The starting design was a 119-residue nanobody against a TonB C-terminal domain-containing protein from Weeksellaceae.

Target sequence: MKKIYPLLFVFLGLFVSAQETPVKTDSIYTMVEENAEFPGGIIEFRKAITNGFDASKIRGSGSLSCEATFVIDREGKISDIQYTGNASLGKEIVRTLSTIKTRWRPAKINGEPVKFMFRFPITMNFQ

Starting nanobody: EVQLLESGGGLVQPGGSLRLSCAASGRSISDLVMAWFRQAPGKERELVSEILTDGSTNYADSVKGRFTISRDNSKNTLYLQMNSLKPEDTAVYYCNAKDFRGNTFSIYWGQGTLVTVSS

Folding the sequences together gives this model.
Amino acid sequence: MKKIYPLLFVFLGLFVSAQETPVKTDSIYTMVEENAEFPGGIIEFRKAITNGFDASKIRGSGSLSCEATFVIDREGKISDIQYTGNASLGKEIVRTLSTIKTRWRPAKINGEPVKFMFRFPITMNFQ
Amino acid sequence: EVQLLESGGGLVQPGGSLRLSCAASGRSISDLVMAWFRQAPGKERELVSEILTDGSTNYADSVKGRFTISRDNSKNTLYLQMNSLKPEDTAVYYCNAKDFRGNTFSIYWGQGTLVTVSS
């Protein structure tokens, strides 16, 4: 009679863990079940950035780096575009991102679209 | 690493023509976004024309209908055909290449070639 109750509690534990918490539609998530995705994936996103980027705006040499962050909303629009790191690179990346009109596929939790904060690190080699 | 070498600049009268060349080495230009920029004395460097990896082209309004960007992948060379030249086209012309792979965005500049349009 020693081991039957632990198996019963494990079954009840698995049943309780199947409950899902409703997502908050106004919250900005950093951890999701399905990632936001640019149409055609990261390769197409890099092409869109490359096409829009004005190389004449950058001053300096060697290696520059920044991290852009932006919110992808429940409809796949980007907003709140910010940067940290090199100012010359960061300002131009922010400008370039603001010109990209392509809608993302939104991030999802429990099958529901959610607002997601996307982080985009960039290293630039300036020759 | 990509290296870019411009040639074909010179002195030309208004209404004349020049063809600029940019020889690239290190990588195929078919994989790059290639462009021509120019910088006139006392002015900021500005985009003249670009050719994207899919072959589509863009032009500054001031040169549309007069300038034509093209590339020859077999010679790994970018061109700018400049027709109906005006004094305001006087500048140093720079070749530019852009590439974005992984997390690395690479920008390459040539040394420039001088174009002077004057009578």

Every structure here, and every gain, loss or unchanged result, was computed rather than measured. Residues are numbered sequentially along each chain, not by an antibody scheme.

The nanobody's CDR3 lay along a target strand, with Asn103, Phe105 and Ile107 pairing backbone to backbone with target Thr123, Asn125 and Gln127. Binder Phe100 rested against target Arg46, Ile49, Phe120 and Ile122, while Phe105 and Ile107 covered target Phe53 and Met124. Binder Val33, Leu52 and Lys98 met the end of a target helix around Thr50 and Asn51, and framework Phe37 and Trp109 touched the loop after it.

## Mutant 1

When Leu52Arg, Lys98Phe and Phe105Leu were introduced into the parent (the best design so far, here the starting one), predicted binding declined sharply. Leu52 had touched target Asn51, and Lys98 had hydrogen-bonded to the backbone of target Thr50 and Phe53, which a phenylalanine side chain cannot do. The mutant could not be placed reliably, so the cause remained open.

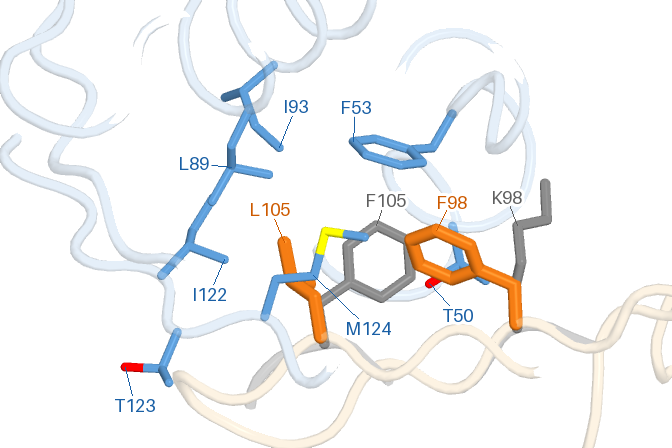
Phe105Leu and Lys98Phe laid onto the parent's pose, with old side chains in gray, new ones in orange and target residues, including Thr50, Phe53 and Met124, in blue. Only one of the repeated predictions is pictured each time, with dashes for its possible hydrogen bonds; a bond that most other predictions lack is treated as absent in the text.

## Mutant 2

With Phe100Val, Phe105Ser and Ile107Val, predicted binding weakened greatly. All three edits shrank side chains that had covered the target's hydrophobic surface, and serine added polarity. Lost packing was a plausible cause, though no dependable pose emerged to confirm it.

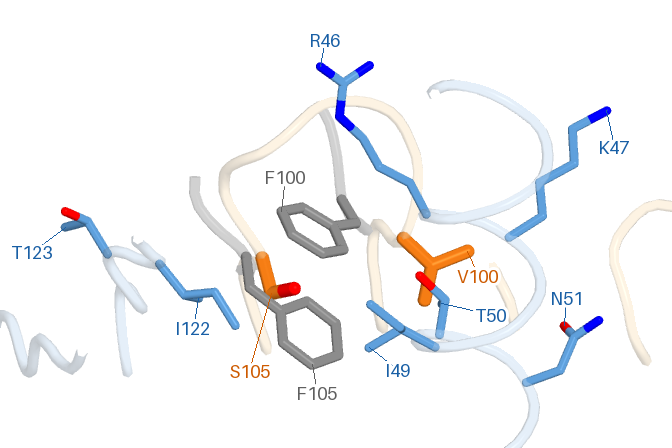
Phe105Ser and Phe100Val overlaid on the parent's pose near target Arg46, Ile49, Thr50 and Ile122.

## Mutant 3

With Leu52Phe, Asn96Trp and Phe105Tyr in place, modelled binding was much weaker than for the parent. Asn96 had only grazed target Ala55, and Phe105 had lain against target Thr50, Phe53 and Met124. Each edit added bulk, so crowding was possible, but the new contacts were too uncertain to read.

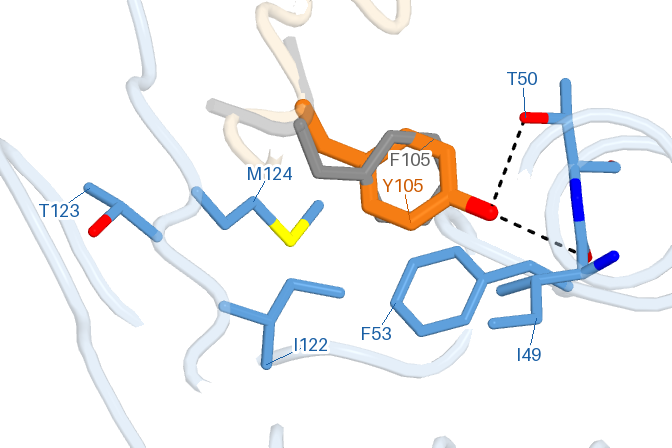
Phe105Tyr among target Thr50, Phe53, Ile122 and Met124.

## Mutant 4

When Phe100Lys, Phe105Asn and Ile107Trp entered the parent, computed binding fell steeply. A charge and an amide replaced rings that had faced largely nonpolar surface, and a bulky indole replaced the isoleucine beside target Phe53 and Ala55. Any of these could have hurt, and no trustworthy pose was found.

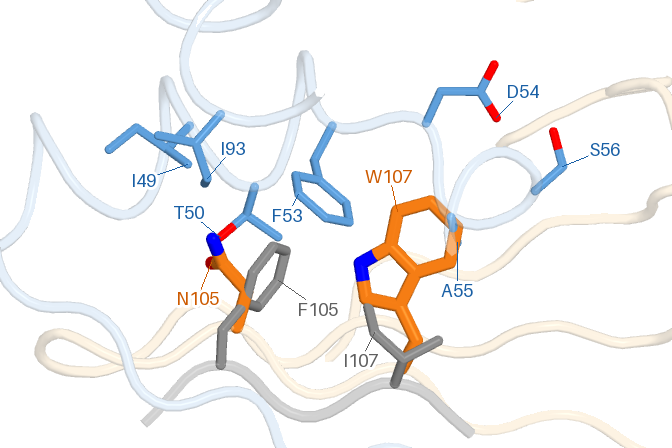
Phe105Asn and Ile107Trp superimposed on the parent's pose beside target Thr50, Phe53 and Ala55.

## Mutant 5

With Lys98Leu, Gly102Gln and Phe105Asn, predicted binding dropped far below the parent's. Leucine lacked the amine that Lys98 had offered the target backbone, and glutamine may have constrained the loop where Gly102 had bonded to target Arg46. Position 105 again turned polar. Without a credible pose, these explanations stayed tentative.

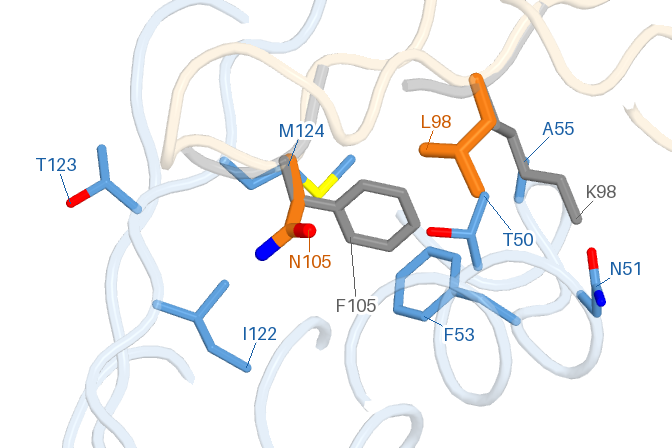
Phe105Asn and Lys98Leu laid onto the parent's pose near target Thr50, Phe53 and Met124.

## Mutant 6

With Phe100Asp and Phe105Gly in place, binding was expected to be far weaker than for the parent. The mutant's placement was unresolved. Removing both rings probably left target Ile49, Phe53, Phe120 and Ile122 poorly covered, outweighing any attraction between the aspartate and target Arg46.

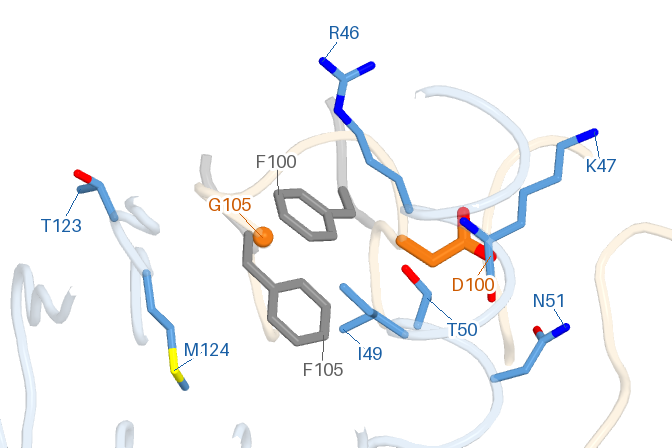
Phe105Gly and Phe100Asp overlaid on the parent's pose by target Arg46, Ile49, Thr50 and Met124.

## Mutant 7

When Ser106Leu and Tyr108Pro were introduced, predicted binding declined severely. Ser106 had brushed target Asn125, and Tyr108 had rested on target Gln127. Proline restricts the backbone and lacks an amide hydrogen, so it may have disrupted the neighbouring strand pairing, although no reliable structure showed this.

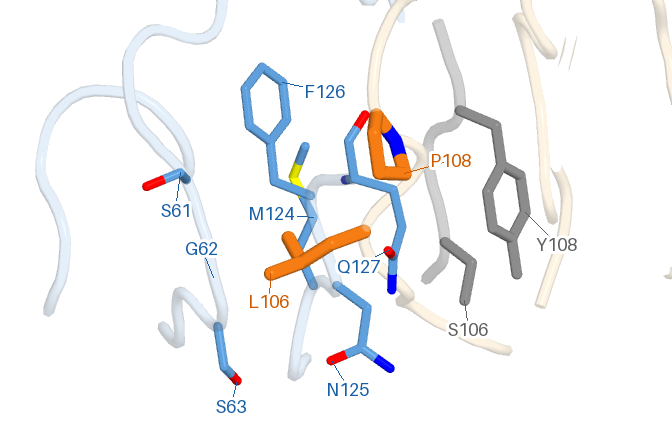
Ser106Leu and Tyr108Pro superimposed on the parent's pose near target Asn125, Phe126 and Gln127.

## Mutant 8

With Phe105Met and Ile107Asn, modelled binding weakened. Met105 kept the backbone pairing and its contact with target Phe53, trading Thr50 and Met124 for Ile122. Asn107 still met target Met124 and Asn125, but lost Phe53, Ala55, Phe126 and the backbone bond to Gln127. This suggested that an amide suited the nonpolar patch poorly.

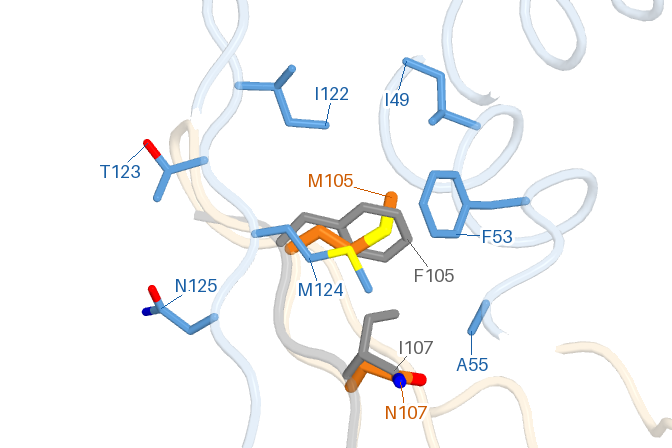
Phe105Met and Ile107Asn with target Phe53, Ile122, Met124 and Asn125.

## Mutant 9

With Phe100Tyr and Ile107His in place, predicted binding was weaker than for the parent. Tyr100 kept the same partners as phenylalanine. His107 lost its strand pairing and its contacts with target Phe53 and Phe126, and binder Trp109 left target Ala55. Histidine therefore seemed the likelier cause, though it was not tested alone.

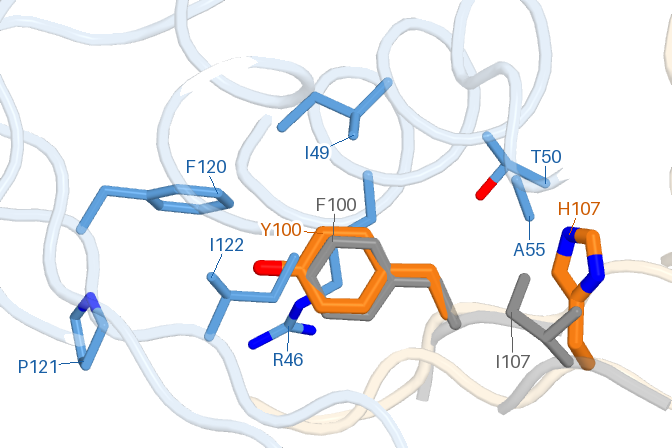
Phe100Tyr and Ile107His with target Arg46, Ile49, Ala55 and Phe120.

## Mutant 10

When Leu32Ala, Phe100Val and Phe105Leu were introduced into the parent, predicted binding improved greatly. The pose shifted: Leu105 paired with the backbone of target Pro121 and Thr123 instead of Thr123 and Asn125, and its side chain settled against Phe53, Phe120 and Ile122. Val100 retained target Arg46 and Phe120, while position 32 made no lasting contact before or after. Binder Thr53 gained packing against target Lys47 and hydrogen bonds to Asn51. In exchange, binder Asn103 lost its strand pairing, Ile107 left target Ala55 and Tyr108 left target Gln127.

Phe105Leu and Phe100Val had each appeared in a much poorer mutant, so the benefit seemed to depend on their context. All three edits were carried forward in the new parent.

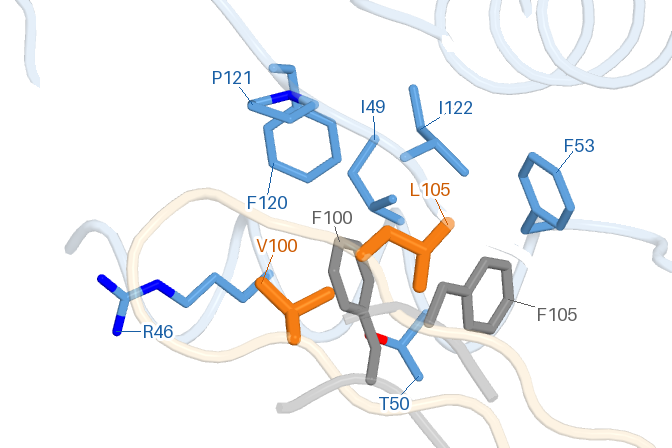
Phe105Leu and Phe100Val with target Arg46, Phe53, Phe120 and Ile122.

## Mutant 11

With Val100Tyr and Gly102Ser, computed binding improved. Tyr100 gave up target Phe120 and lay along the helix, against Ile43, Arg46, Lys47 and Thr50, a different seat from the one it had in mutant 9. Ser102 kept the backbone bond to target Arg46, and binder Arg101 added its own. Binder Thr104 also reached target Ile122, and Leu105 reached target Thr50. Broader coverage of the helix plausibly helped, and this mutant became the parent.

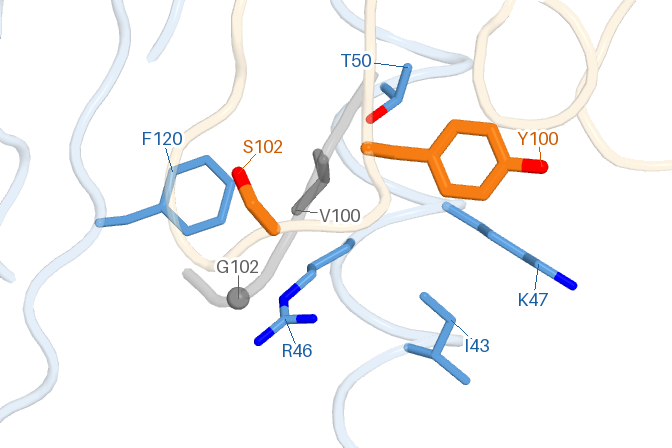
Val100Tyr and Gly102Ser with target Ile43, Arg46, Lys47 and Thr50.

## Mutant 12

With Leu52Thr and Ser102Asp in place, modelled binding was weaker than for the parent. Thr52 hardly reached target Asn51, and binder Thr53 lost its hydrogen bonds there and its contact with target Lys47. Despite its complementary charge, Asp102 made no stable contact with target Arg46. New contacts, including binder Tyr100 against target Phe120, apparently did not compensate.

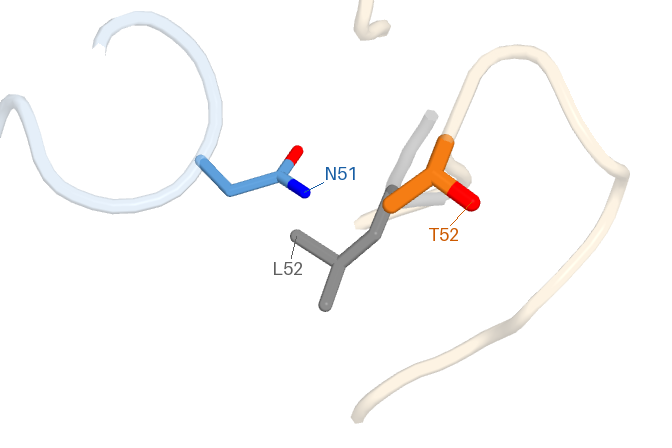
Leu52Thr beside target Asn51.

## Mutant 13

When Thr53Tyr, Tyr100Leu and Arg101Thr entered the parent, predicted binding declined sharply. Tyr53 still touched target Lys47 but no longer bonded to Asn51. Leu100 held only target Arg46, and Thr101 lost the backbone bond to that residue. Binder Leu52 also left target Asn51, all consistent with a loosened grip along the helix.

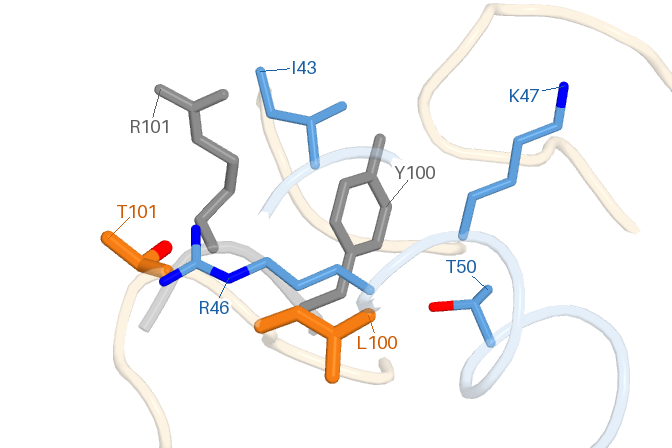
Tyr100Leu and Arg101Thr with target Ile43, Arg46, Lys47 and Thr50.

## Mutant 14

With Val33Ile and Arg101Ser, computed binding weakened. Ile33 touched target Thr50 as valine had, but Ser101 lost the backbone bond to target Arg46. Binder Leu52 and Thr53 also shed contacts with the helix. Either the extra bulk at 33 or a changed CDR3 shape might have displaced them.

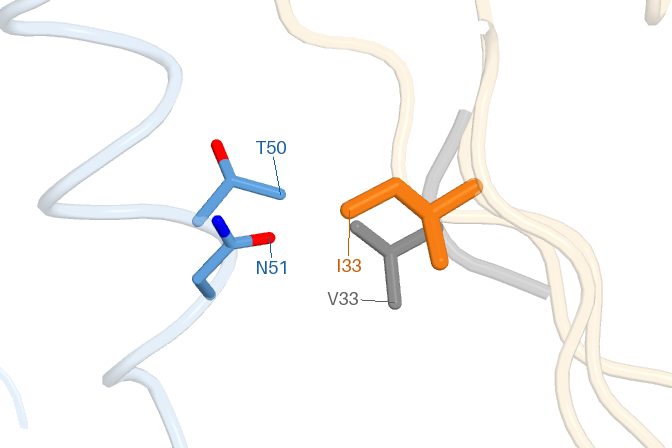
Val33Ile beside target Thr50 and Asn51.

## Mutant 15

With Ser102Thr and Tyr108Gly in place, predicted binding was far weaker than for the parent. Thr102 kept the bond to target Arg46, whereas Gly108 lost the packing against target Asn125 and merely skimmed Gln127. The pose moved, restoring some of the starting strand pairing, and binder Lys98 lost packing against target Thr50 and Phe53. Flexible glycine may have destabilized the parent's strand alignment.

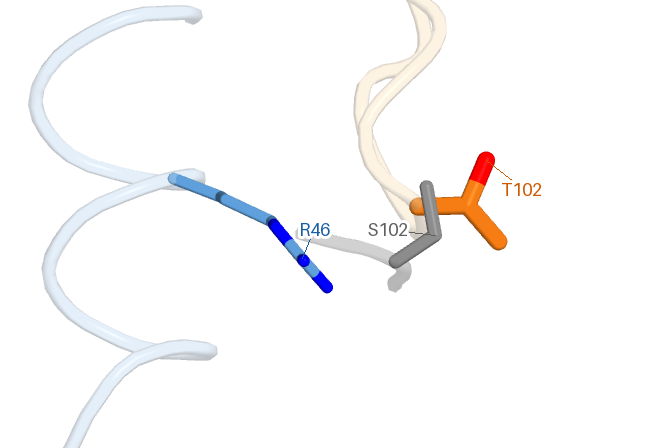
Ser102Thr beside target Arg46.

## Mutant 16

When Thr53Ser, Leu105Ala and Tyr108Phe were introduced, modelled binding declined. Ser53 preserved the hydrogen bonds to target Asn51, and Phe108 still rested on target Asn125. Ala105 kept its backbone pairing but no longer reached target Thr50 or Phe53. That shortfall seemed the likeliest cost, despite a new hydrogen bond from binder Ser106 to target Thr123.

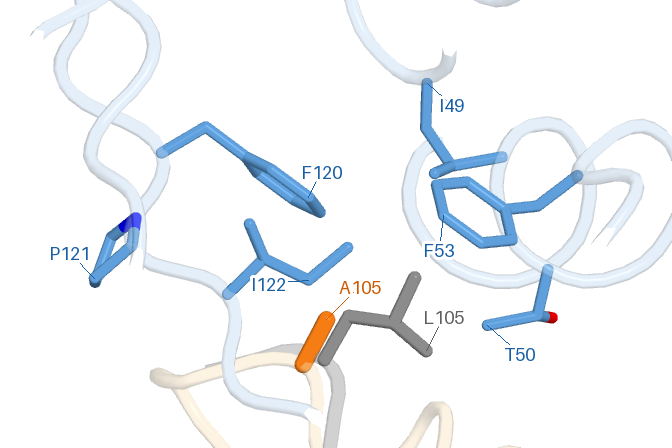
Leu105Ala with target Thr50, Phe53, Phe120 and Ile122.

## Mutant 17

With Leu105Met and Ser106Gly, predicted binding held about steady. Met105 kept all of leucine's partners and added target Ile49, while position 106 still only brushed target Thr123. Binder Val33 gained target Asn51, and Tyr100 lost target Ile43. Methionine appeared to be a comparable hydrophobic filler, and the parent was retained.

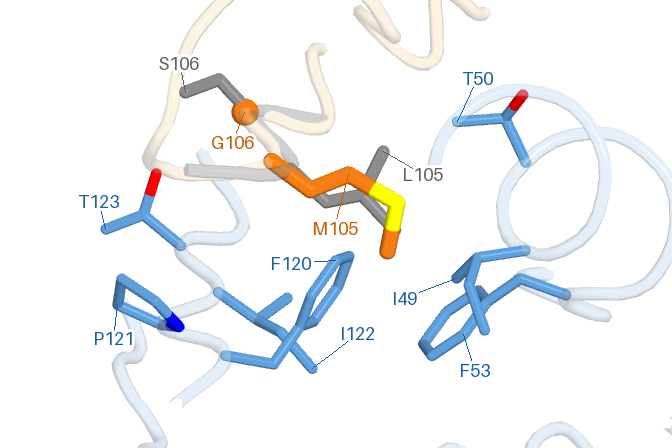
Leu105Met and Ser106Gly with target Ile49, Phe53, Phe120, Ile122 and Thr123.

## The final design

The best design overall was mutant 11, predicted to bind far better than the start, with a confidently modelled interface. Its net edits were Leu32Ala, Phe100Tyr, Gly102Ser and Phe105Leu.

Final nanobody: EVQLLESGGGLVQPGGSLRLSCAASGRSISDAVMAWFRQAPGKERELVSEILTDGSTNYADSVKGRFTISRDNSKNTLYLQMNSLKPEDTAVYYCNAKDYRSNTLSIYWGQGTLVTVSS

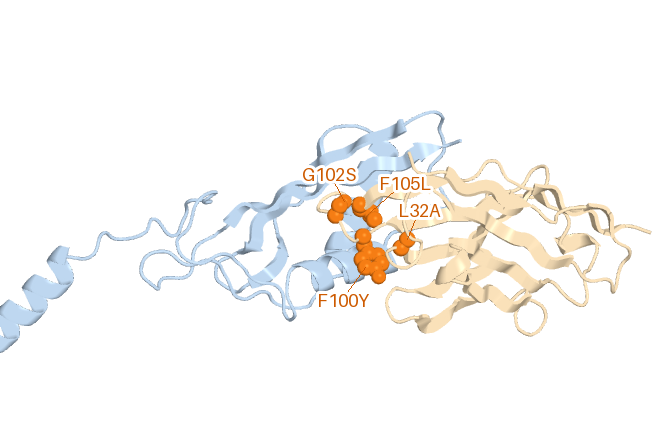
The whole final complex, with the target in pale blue, the binder in pale orange and side chains that differ from the start as orange spheres.

The predictions favored a binder that paired its CDR3 backbone with target Pro121, Thr123 and Asn125 while covering the hydrophobic surface alongside. Leucine or methionine at binder position 105 suited target Phe53, Phe120 and Ile122. Binder Ile107 and Trp109 extended that cover over target Met124, and an aromatic ring at 108 rested on target Asn125.

On the target helix, they favored tyrosine at binder position 100, with Arg101 and Ser102 presenting their backbones to target Arg46. Binder Leu52 and a small hydroxyl side chain at 53 engaged target Asn51, and binder Lys98 bonded to the backbone at the helix's end.

They disfavored designs with polar or very small side chains at binder position 105, charge at 100, replacements for Lys98, Arg101 or Ile107, or glycine or proline at 108. Because every mutant combined edits, these preferences remained inferences, best judged together with the neighbouring residues and the pose.